Tuning a nanobody against a Tyr recombinase domain-containing protein

The target is a Tyr recombinase domain-containing protein from Sphingomonadales.

Target sequence: MLEIDEIRDSLKPARRGSKQPALIEVGELLEFQNVVDRSTSSLVVKLASRLLALTLVRIGVLRTALWSEFEGIDWDKPDSIPNAPIWRIPSSRMKLDVEDKGNAAFGHDVPLPHQAVEVLRALYPLTGRFELLFPSTKSWREPISDAALSSVYKRMGGGRYKNVMVPHGWRSSFSTIMNERAAELERDGDRMVIDMVLAHVPPGVSASEWSYNRSRYRKPRGALIQIWADLTTRGLLPADELVTRYLSGSLADRQ

Starting nanobody: QLQLVESGGGLVQPGGSLRLSCEASGFTVSTSSMGWYRQAPGKQRELVAFIFDNGPTIYADSVKGRFTISRDNAKNTVYLQMNSLRPEDTAIYYCAKPGPRLYFSGRNVIEYWGKGTPVTVSS

Computed backbone of the complex, before any changes:
Amino acid sequence: MLEIDEIRDSLKPARRGSKQPALIEVGELLEFQNVVDRSTSSLVVKLASRLLALTLVRIGVLRTALWSEFEGIDWDKPDSIPNAPIWRIPSSRMKLDVEDKGNAAFGHDVPLPHQAVEVLRALYPLTGRFELLFPSTKSWREPISDAALSSVYKRMGGGRYKNVMVPHGWRSSFSTIMNERAAELERDGDRMVIDMVLAHVPPGVSASEWSYNRSRYRKPRGALIQIWADLTTRGLLPADELVTRYLSGSLADRQ
Amino acid sequence: QLQLVESGGGLVQPGGSLRLSCEASGFTVSTSSMGWYRQAPGKQRELVAFIFDNGPTIYADSVKGRFTISRDNAKNTVYLQMNSLRPEDTAIYYCAKPGPRLYFSGRNVIEYWGKGTPVTVSS
């Protein structure tokens, strides 16, 4: 009789050079988000996860987001066409040296894909009365914790994603997938735009110089973010349906 | 204790109208989100309309354009105006109030239910 000699414990590492685990296939990200949506997490946290995926900001920037930072959306008219919707992140909340945090010219403008606008419109009835997009249940003056999303990612799906995907991993997912797409489609110009979306400052370039360069590429950044949003939300429930299904009690999987 | 008392149900012909009322006691309607739900025989309870404490409303697709949720803060009452009624709208209608952590909890989003008011739409 043939015996099974050994079953190897294997960790499926994310990309080694990133130091942060990330899923690097679109199909995996679609399933991951579907698991988030159907998890036992709160509606605010589910919408936070989707907005993180669509804006690719750092988690510290996302969790402290203010309603006053979003422009081009009429909150009182949910069917209106947005007017160049954008998230203006002040320099004080960017990953910069202390001196540069005080300089408004070093802020970051995030063009919003239409799926991100849908998330914000779904969130507005829930938290629009507060200054924060994502207030804590313990104190509405404080944002959701640093661990809010990482705890959901670790526990959901029976622990399937522990050490496989973390909130910062969305940025690595975007970089990997969009660079692979660029190579496959022979789009040589996309690499620089990808770095601009992520607000990565190349070595030897000042924060002010890079911020100026990013501002000149708003249209290409918006186009690339929109392509990303289309790829990574294909087949997911629309954000307004998450709210409806959550309120009906039909969203979360049975546990 | 918190109470929700529905009224205004009854028998109506297709195409007709009814206005359901939900009188609340033990809390202030103006500062609370409120919902109307319904349950037809043999089916699960489903959302019909929801009004958020800051004013926005949402509706199930099956009732959009026909039903309107509103509130009268002076009477501490939530209404459901139902127009162009159809036989498939036949159900017991429930007024509902979410718990204080509705959007921040992954569990039991509706904390309080009324006793329900039956609506029958038939010729």

All structures and binding outcomes here come from computed predictions, not measurements.

Would you expect P56K/P100D/S105T to help the starting binder, our initial reference, engage the target? No, predicted engagement is about the same. Binder Lys56 lies against target Pro125 as proline did, Thr105 keeps serine's hydrogen bond to target Tyr246, and position 100 still has no lasting contact. That bond uses the binder's backbone, which may explain the tolerance. None of these substitutions is kept.

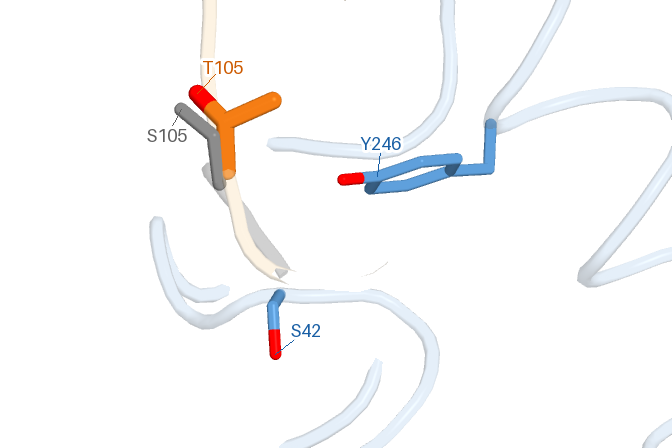
S105T is shown near target Ser42 and Tyr246, with the old side chain gray, the new one orange and target residues blue. In every panel, a dashed line is a polar contact in that particular model; the description keeps to bonds found in a majority of the models.

What is the expected outcome of F50V/V109Y? Probably much diminished binding. Binder Phe50 rests against target Leu247, which the shorter valine hardly reaches. Tyr109 gives up valine's contacts with target Tyr246 and Leu247 and only grazes Leu251 and Arg254. Although binder Pro56 gains target Tyr124, the looser hold around Leu247 plausibly matters more.

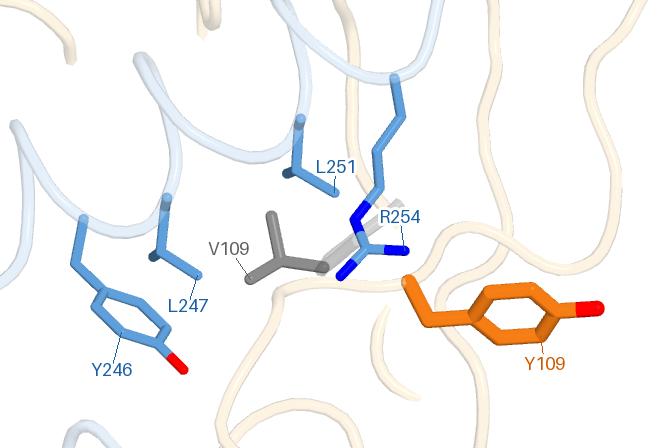
V109Y is shown with target Tyr246, Leu247, Leu251 and Arg254.

Does F52W/F104L give the target a stronger partner than the reference? No, a far weaker one is predicted. In the reference, binder Phe52 covers target Pro125 and Leu126, while Phe104 nestles among target Val44, Thr127, Pro135 and Thr137. Enlarging one ring and removing the other may spoil these fits, but the variant cannot be placed reliably.

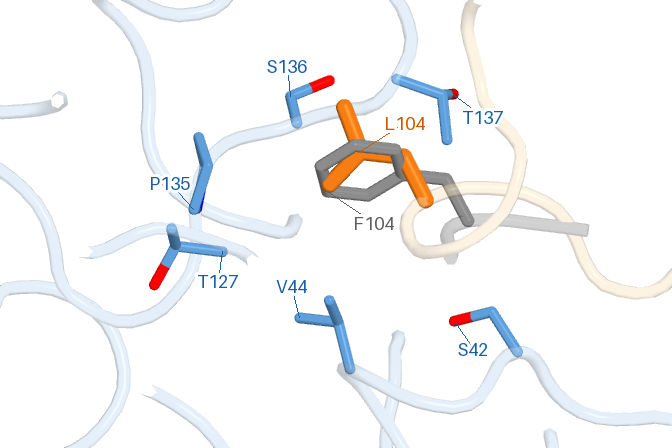
F104L is shown with target Val44, Thr127, Pro135 and Thr137.

What happens to binding in the F50I/L102G variant? It is predicted to fall sharply. Binder Phe50 and Leu102 both meet target Leu247, and the Leu102 backbone hydrogen-bonds to target Tyr246. Both substitutions remove nonpolar surface there, perhaps explaining why no convincing complex emerges.

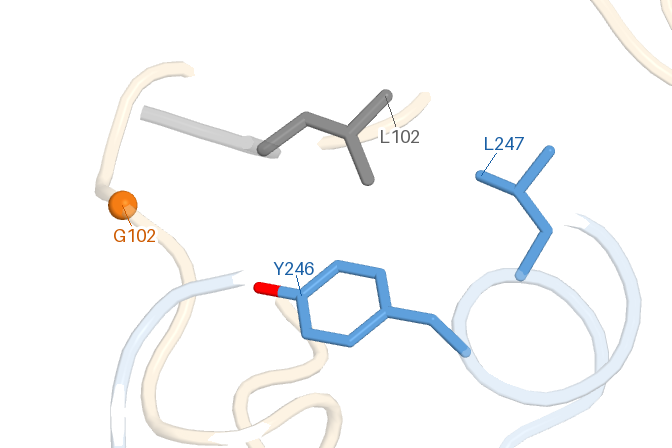
L102G is overlaid on the reference pose beside target Tyr246 and Leu247.

Suppose you could order F50L/G106Q: should it bind better or worse than the reference? Much worse, by prediction. Leucine replaces the ring against target Leu247, and glutamine adds bulk where binder Gly106 skims target Thr40, Ser41, Ser42 and Tyr246. Either could be responsible, and the new contacts are uncertain.

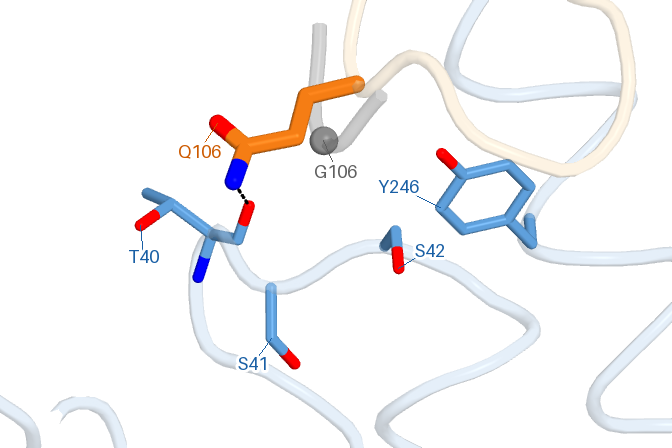
G106Q is shown with target Thr40, Ser41, Ser42 and Tyr246.

Is predicted binding lower or higher after F50M/S105R/G106L? Far lower. Flexible methionine replaces the ring at target Leu247, and large side chains replace the binder's small Ser105 and Gly106 beside target Tyr246. Crowding is plausible, though there is no dependable structure to confirm it.

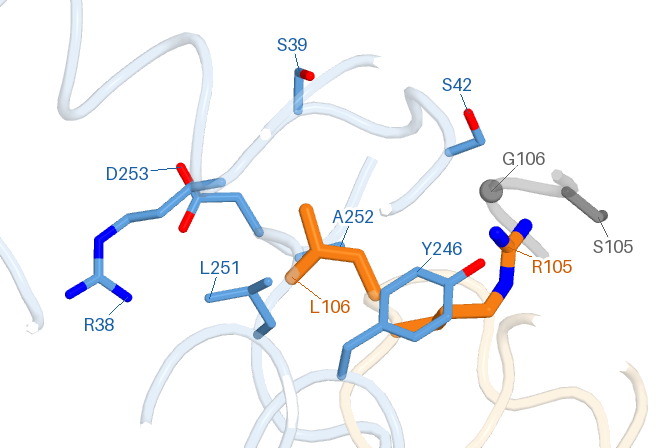
G106L and S105R are overlaid on the reference pose near target Arg38, Ser42, Tyr246 and Asp253.

Would you expect F50L/F52W/L102D to help? No, it is predicted to hinder engagement severely. Aspartate brings a charge where binder Leu102 touched the oily target Leu247, and the rings facing target Leu247 and Pro125 change too. Burying a charge is generally costly, but with the variant's placement unresolved, the causes cannot be separated.

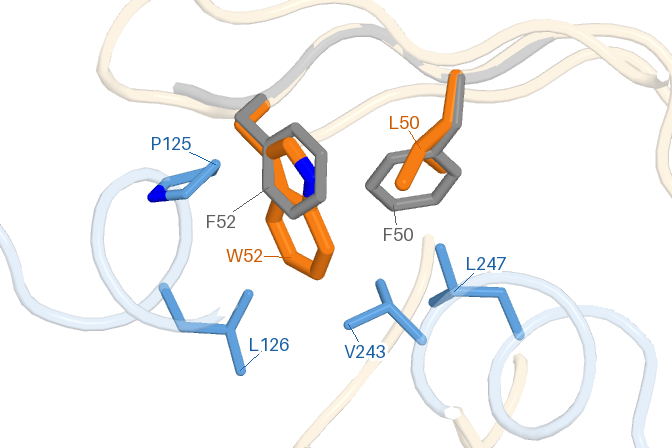
F52W and F50L are overlaid on the reference pose with target Pro125, Leu126, Val243 and Leu247.

What outcome would you expect from F52M/Y103W/G106N? Greatly diminished binding is predicted. Binder Tyr103 leans on target Leu126 and pairs its backbone with target Leu43 and Val44. Extra bulk at 103 and 106 may disturb that pairing, while Met52 removes a ring from target Pro125. The model offers no trustworthy replacement arrangement.

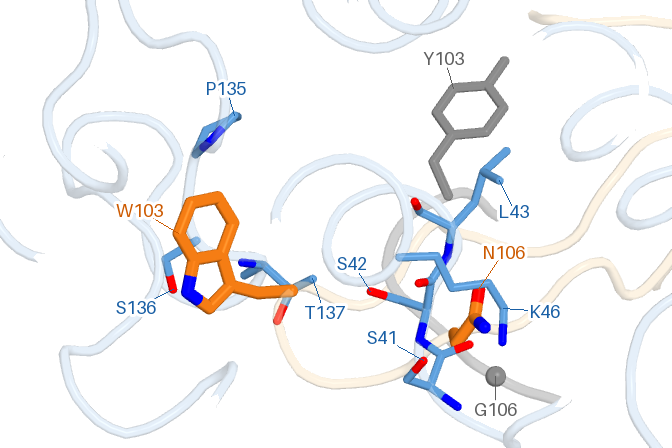
Y103W and G106N are overlaid on the reference pose near target Ser42, Leu43, Pro135 and Thr137.

Does F52R/N54Q/F104Y make a stronger partner? No, a much weaker one is expected. Arginine brings charge to the nonpolar target Pro125 and Leu126. Glutamine lengthens binder Asn54, which hydrogen-bonded to the Pro125 backbone, and tyrosine adds a hydroxyl to the well-surrounded binder Phe104. Any of these might explain why the variant has no clear docking position.

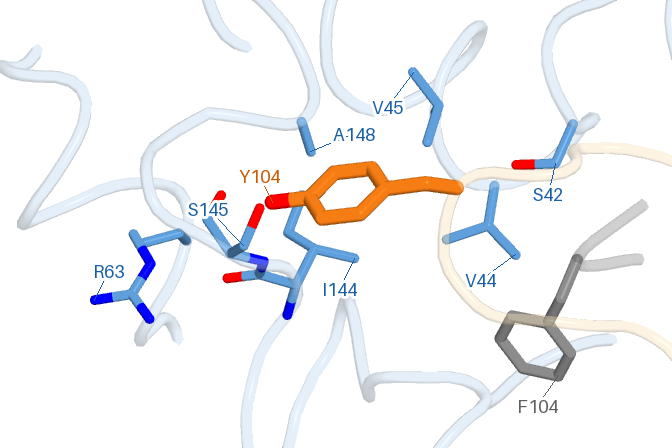
F104Y is overlaid on the reference pose near target Ser42, Val44, Val45 and Arg63.

What happens to binding with F104W/S105R? The prediction is a steep drop. Both side chains grow, one at the site lined by target Val44 and Pro135, the other beside target Tyr246. This stretch of the binder's CDR3 loop may lack room, although the variant's geometry is too uncertain to tell.

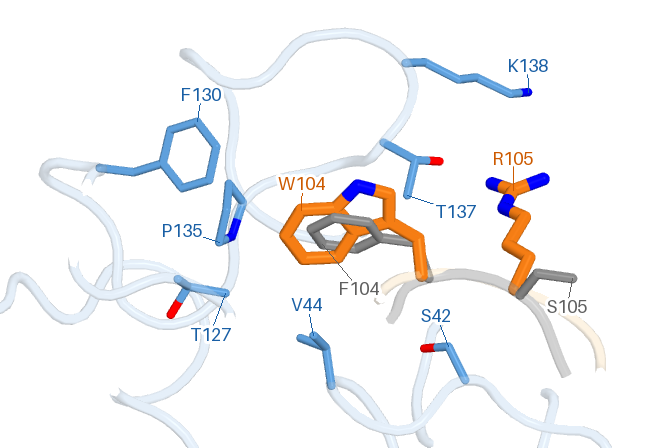
F104W and S105R are shown with target Ser42, Val44, Phe130, Pro135 and Thr137.

If you ordered Y103V/V109P, should it bind better or worse than the reference? Better; predicted binding improves. Binder Val103 gives up tyrosine's backbone pairing and its contact with target Leu126, settling against target Val44 and Thr137. Pro109 retains target Tyr246 and Leu247. Binder Leu102 leaves those residues for target Trp140, while Phe104 picks them up and loses target Val44.

A smaller residue at 103 and a rigid proline may favor this rearranged loop, though neither is tested alone. Both substitutions carry forward into the new reference.

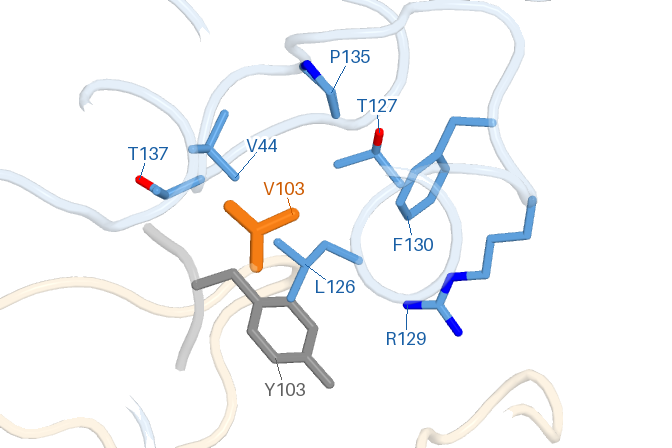
Y103V is shown with target Val44, Leu126, Phe130 and Thr137.

Is expected binding lower or higher after F50L/N108S? Much lower. Binder Asn108 has no persistent target contact, so suspicion falls on losing the Phe50 ring against target Leu247. An effect of Ser108 on loop shape remains possible, and the complex cannot be modelled with confidence.

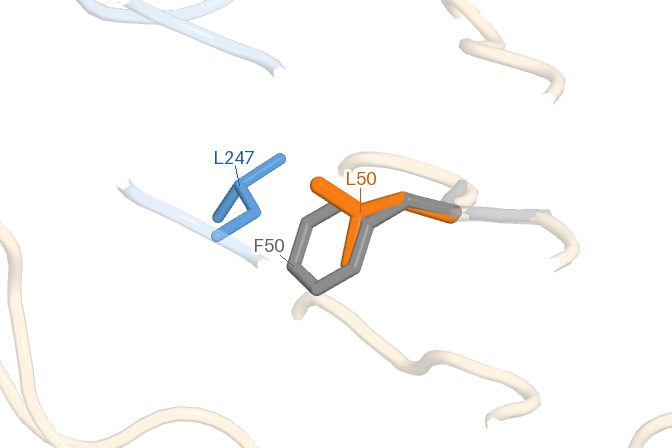
F50L is overlaid on the reference pose beside target Leu247.

Would you expect L102Y/V103Q/I110W to help engagement? No, the prediction is far worse. Binder Tyr102 spreads across target Phe130, Pro135, Ser136, Thr137 and Trp140 but loses leucine's backbone bond to Thr137. Gln103 loses target Val44. Trp110 hydrogen-bonds to the target Leu247 backbone and meets Ser248, while binder Ile58 loses Leu247. With gains as well as losses, the contacts do not readily explain so large a drop.

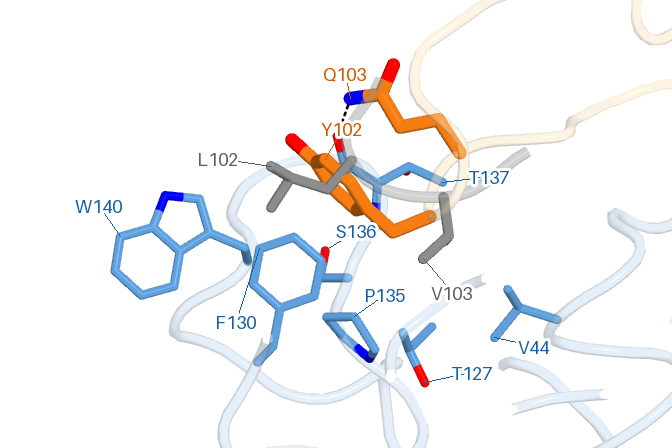
L102Y and V103Q are shown near target Val44, Phe130, Thr137 and Trp140, with the old binder overlaid on the new pose.

What is the expected outcome of F50R/R107F? Probably far weaker binding. Arg50 puts a charge beside the nonpolar target Leu247. Binder Arg107 had touched target Ala252 and Arg254 and hydrogen-bonded to the Asp253 backbone, a bond phenylalanine's side chain cannot make. Both changes look unfavorable, though the variant's own contacts are unresolved.

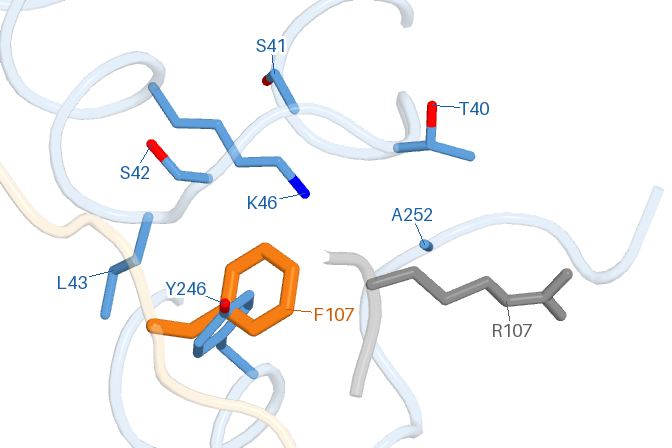
R107F is overlaid on the reference pose near target Ser42, Lys46, Tyr246 and Ala252.

Does F50Y/L102V/P109L give the target a stronger partner? No, a far weaker one is predicted. Binder Tyr50 and Leu109 keep their predecessors' contacts, but the binder shifts. Val102 bonds through its backbone to target Tyr246 instead of Thr137, Val103 leaves Thr137 to pair with the backbone of target Leu43 and Val44, and Phe104 loses target Tyr246 and Leu247. This resembles the starting arrangement, hinting that binder Pro109 or Leu102 helps hold the newer one.

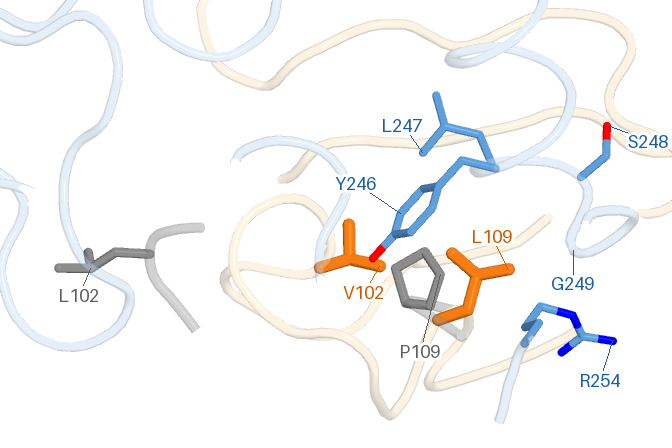
L102V and P109L are shown near target Tyr246, Leu247 and Ser248, with the old binder overlaid on the new pose.

What happens to binding with F52M/L102I/G106V? It is expected to go down a long way. The ring facing target Pro125 and Leu126 disappears, and side chains that branch near the backbone arrive at binder positions 102 and 106. These may strain the backbone bonds to target Thr137 and Tyr246, respectively, but no reliable complex is available to check.

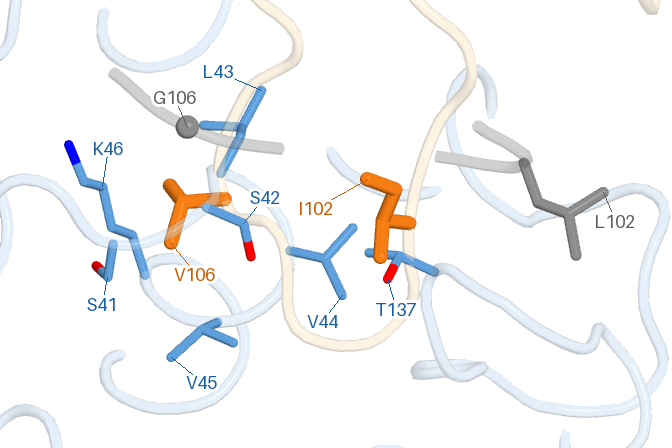
L102I and G106V are overlaid on the reference pose near target Ser42, Leu43, Val44 and Thr137.

Should P56I/P98G/S105G bind better or worse than the reference? Better; computed binding improves. Binder Ile56 reaches target Tyr124 as well as Pro125, and Gly105 trades a bond to target Tyr246 for backbone pairing with target Leu43. Position 98 still makes no lasting contact. As the binder shifts, its Leu102 moves from target Trp140 to Leu247, and its Val103 from target Val44 and Thr137 to Leu126 and Phe130.

Isoleucine's larger nonpolar surface and the freedom of the glycines may both contribute, but their shares are unknown. All three substitutions are kept.

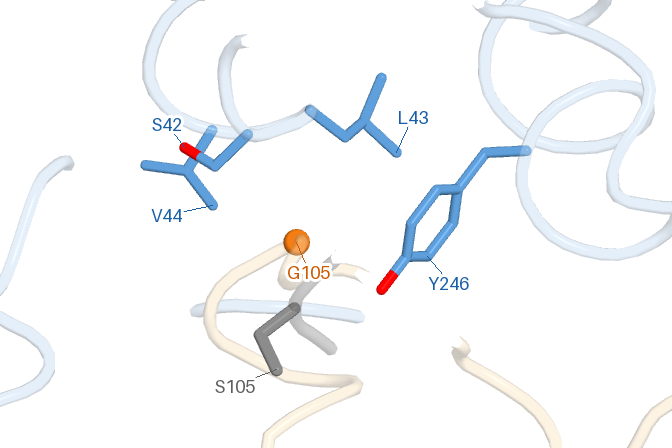
S105G is shown near target Ser42, Leu43, Val44 and Tyr246, with the old binder overlaid on the new pose.

The best design overall carries P56I/P98G/Y103V/S105G/V109P. It is predicted to bind far better than the start, and its interface is modelled with confidence.

Final sequence: QLQLVESGGGLVQPGGSLRLSCEASGFTVSTSSMGWYRQAPGKQRELVAFIFDNGITIYADSVKGRFTISRDNAKNTVYLQMNSLRPEDTAIYYCAKGGPRLVFGGRNPIEYWGKGTPVTVSS

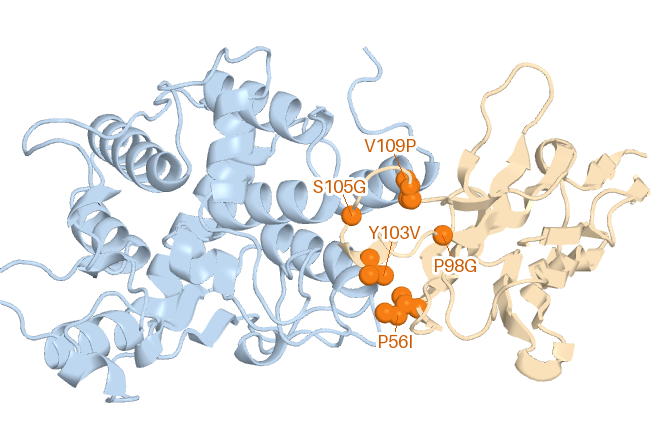
The final complex shows the target in pale blue, the binder in pale orange and the side chains changed from the start as orange spheres.

So what does this target want? The predictions favor a nonpolar enclosure for target Leu247, built from binder Tyr37, Leu47, Phe50, Ile58, Leu102 and Pro109, with Tyr37 also hydrogen-bonding to its backbone. Another nonpolar patch, target Tyr124, Pro125 and Leu126, suits binder Phe52, Ile56 and Val103, while the acidic Asp53 forms a salt bridge with target Arg129. Binder Phe104 lays its ring among target Phe130, Pro135, Ser136, Thr137 and Trp140. At binder positions 105 and 106, the predictions favor small residues, with glycine backbones bonding to target Leu43 and Tyr246.

They disfavor charge against the nonpolar patches and bulk at binder positions 105, 106 and 109. Every variant replacing binder Phe50, Phe52, Leu102, Phe104 or Gly106 is predicted to bind far worse, even with a similar side chain. Those substitutions always come with others, so no single one is proven harmful, but the predictions favor leaving these residues in place.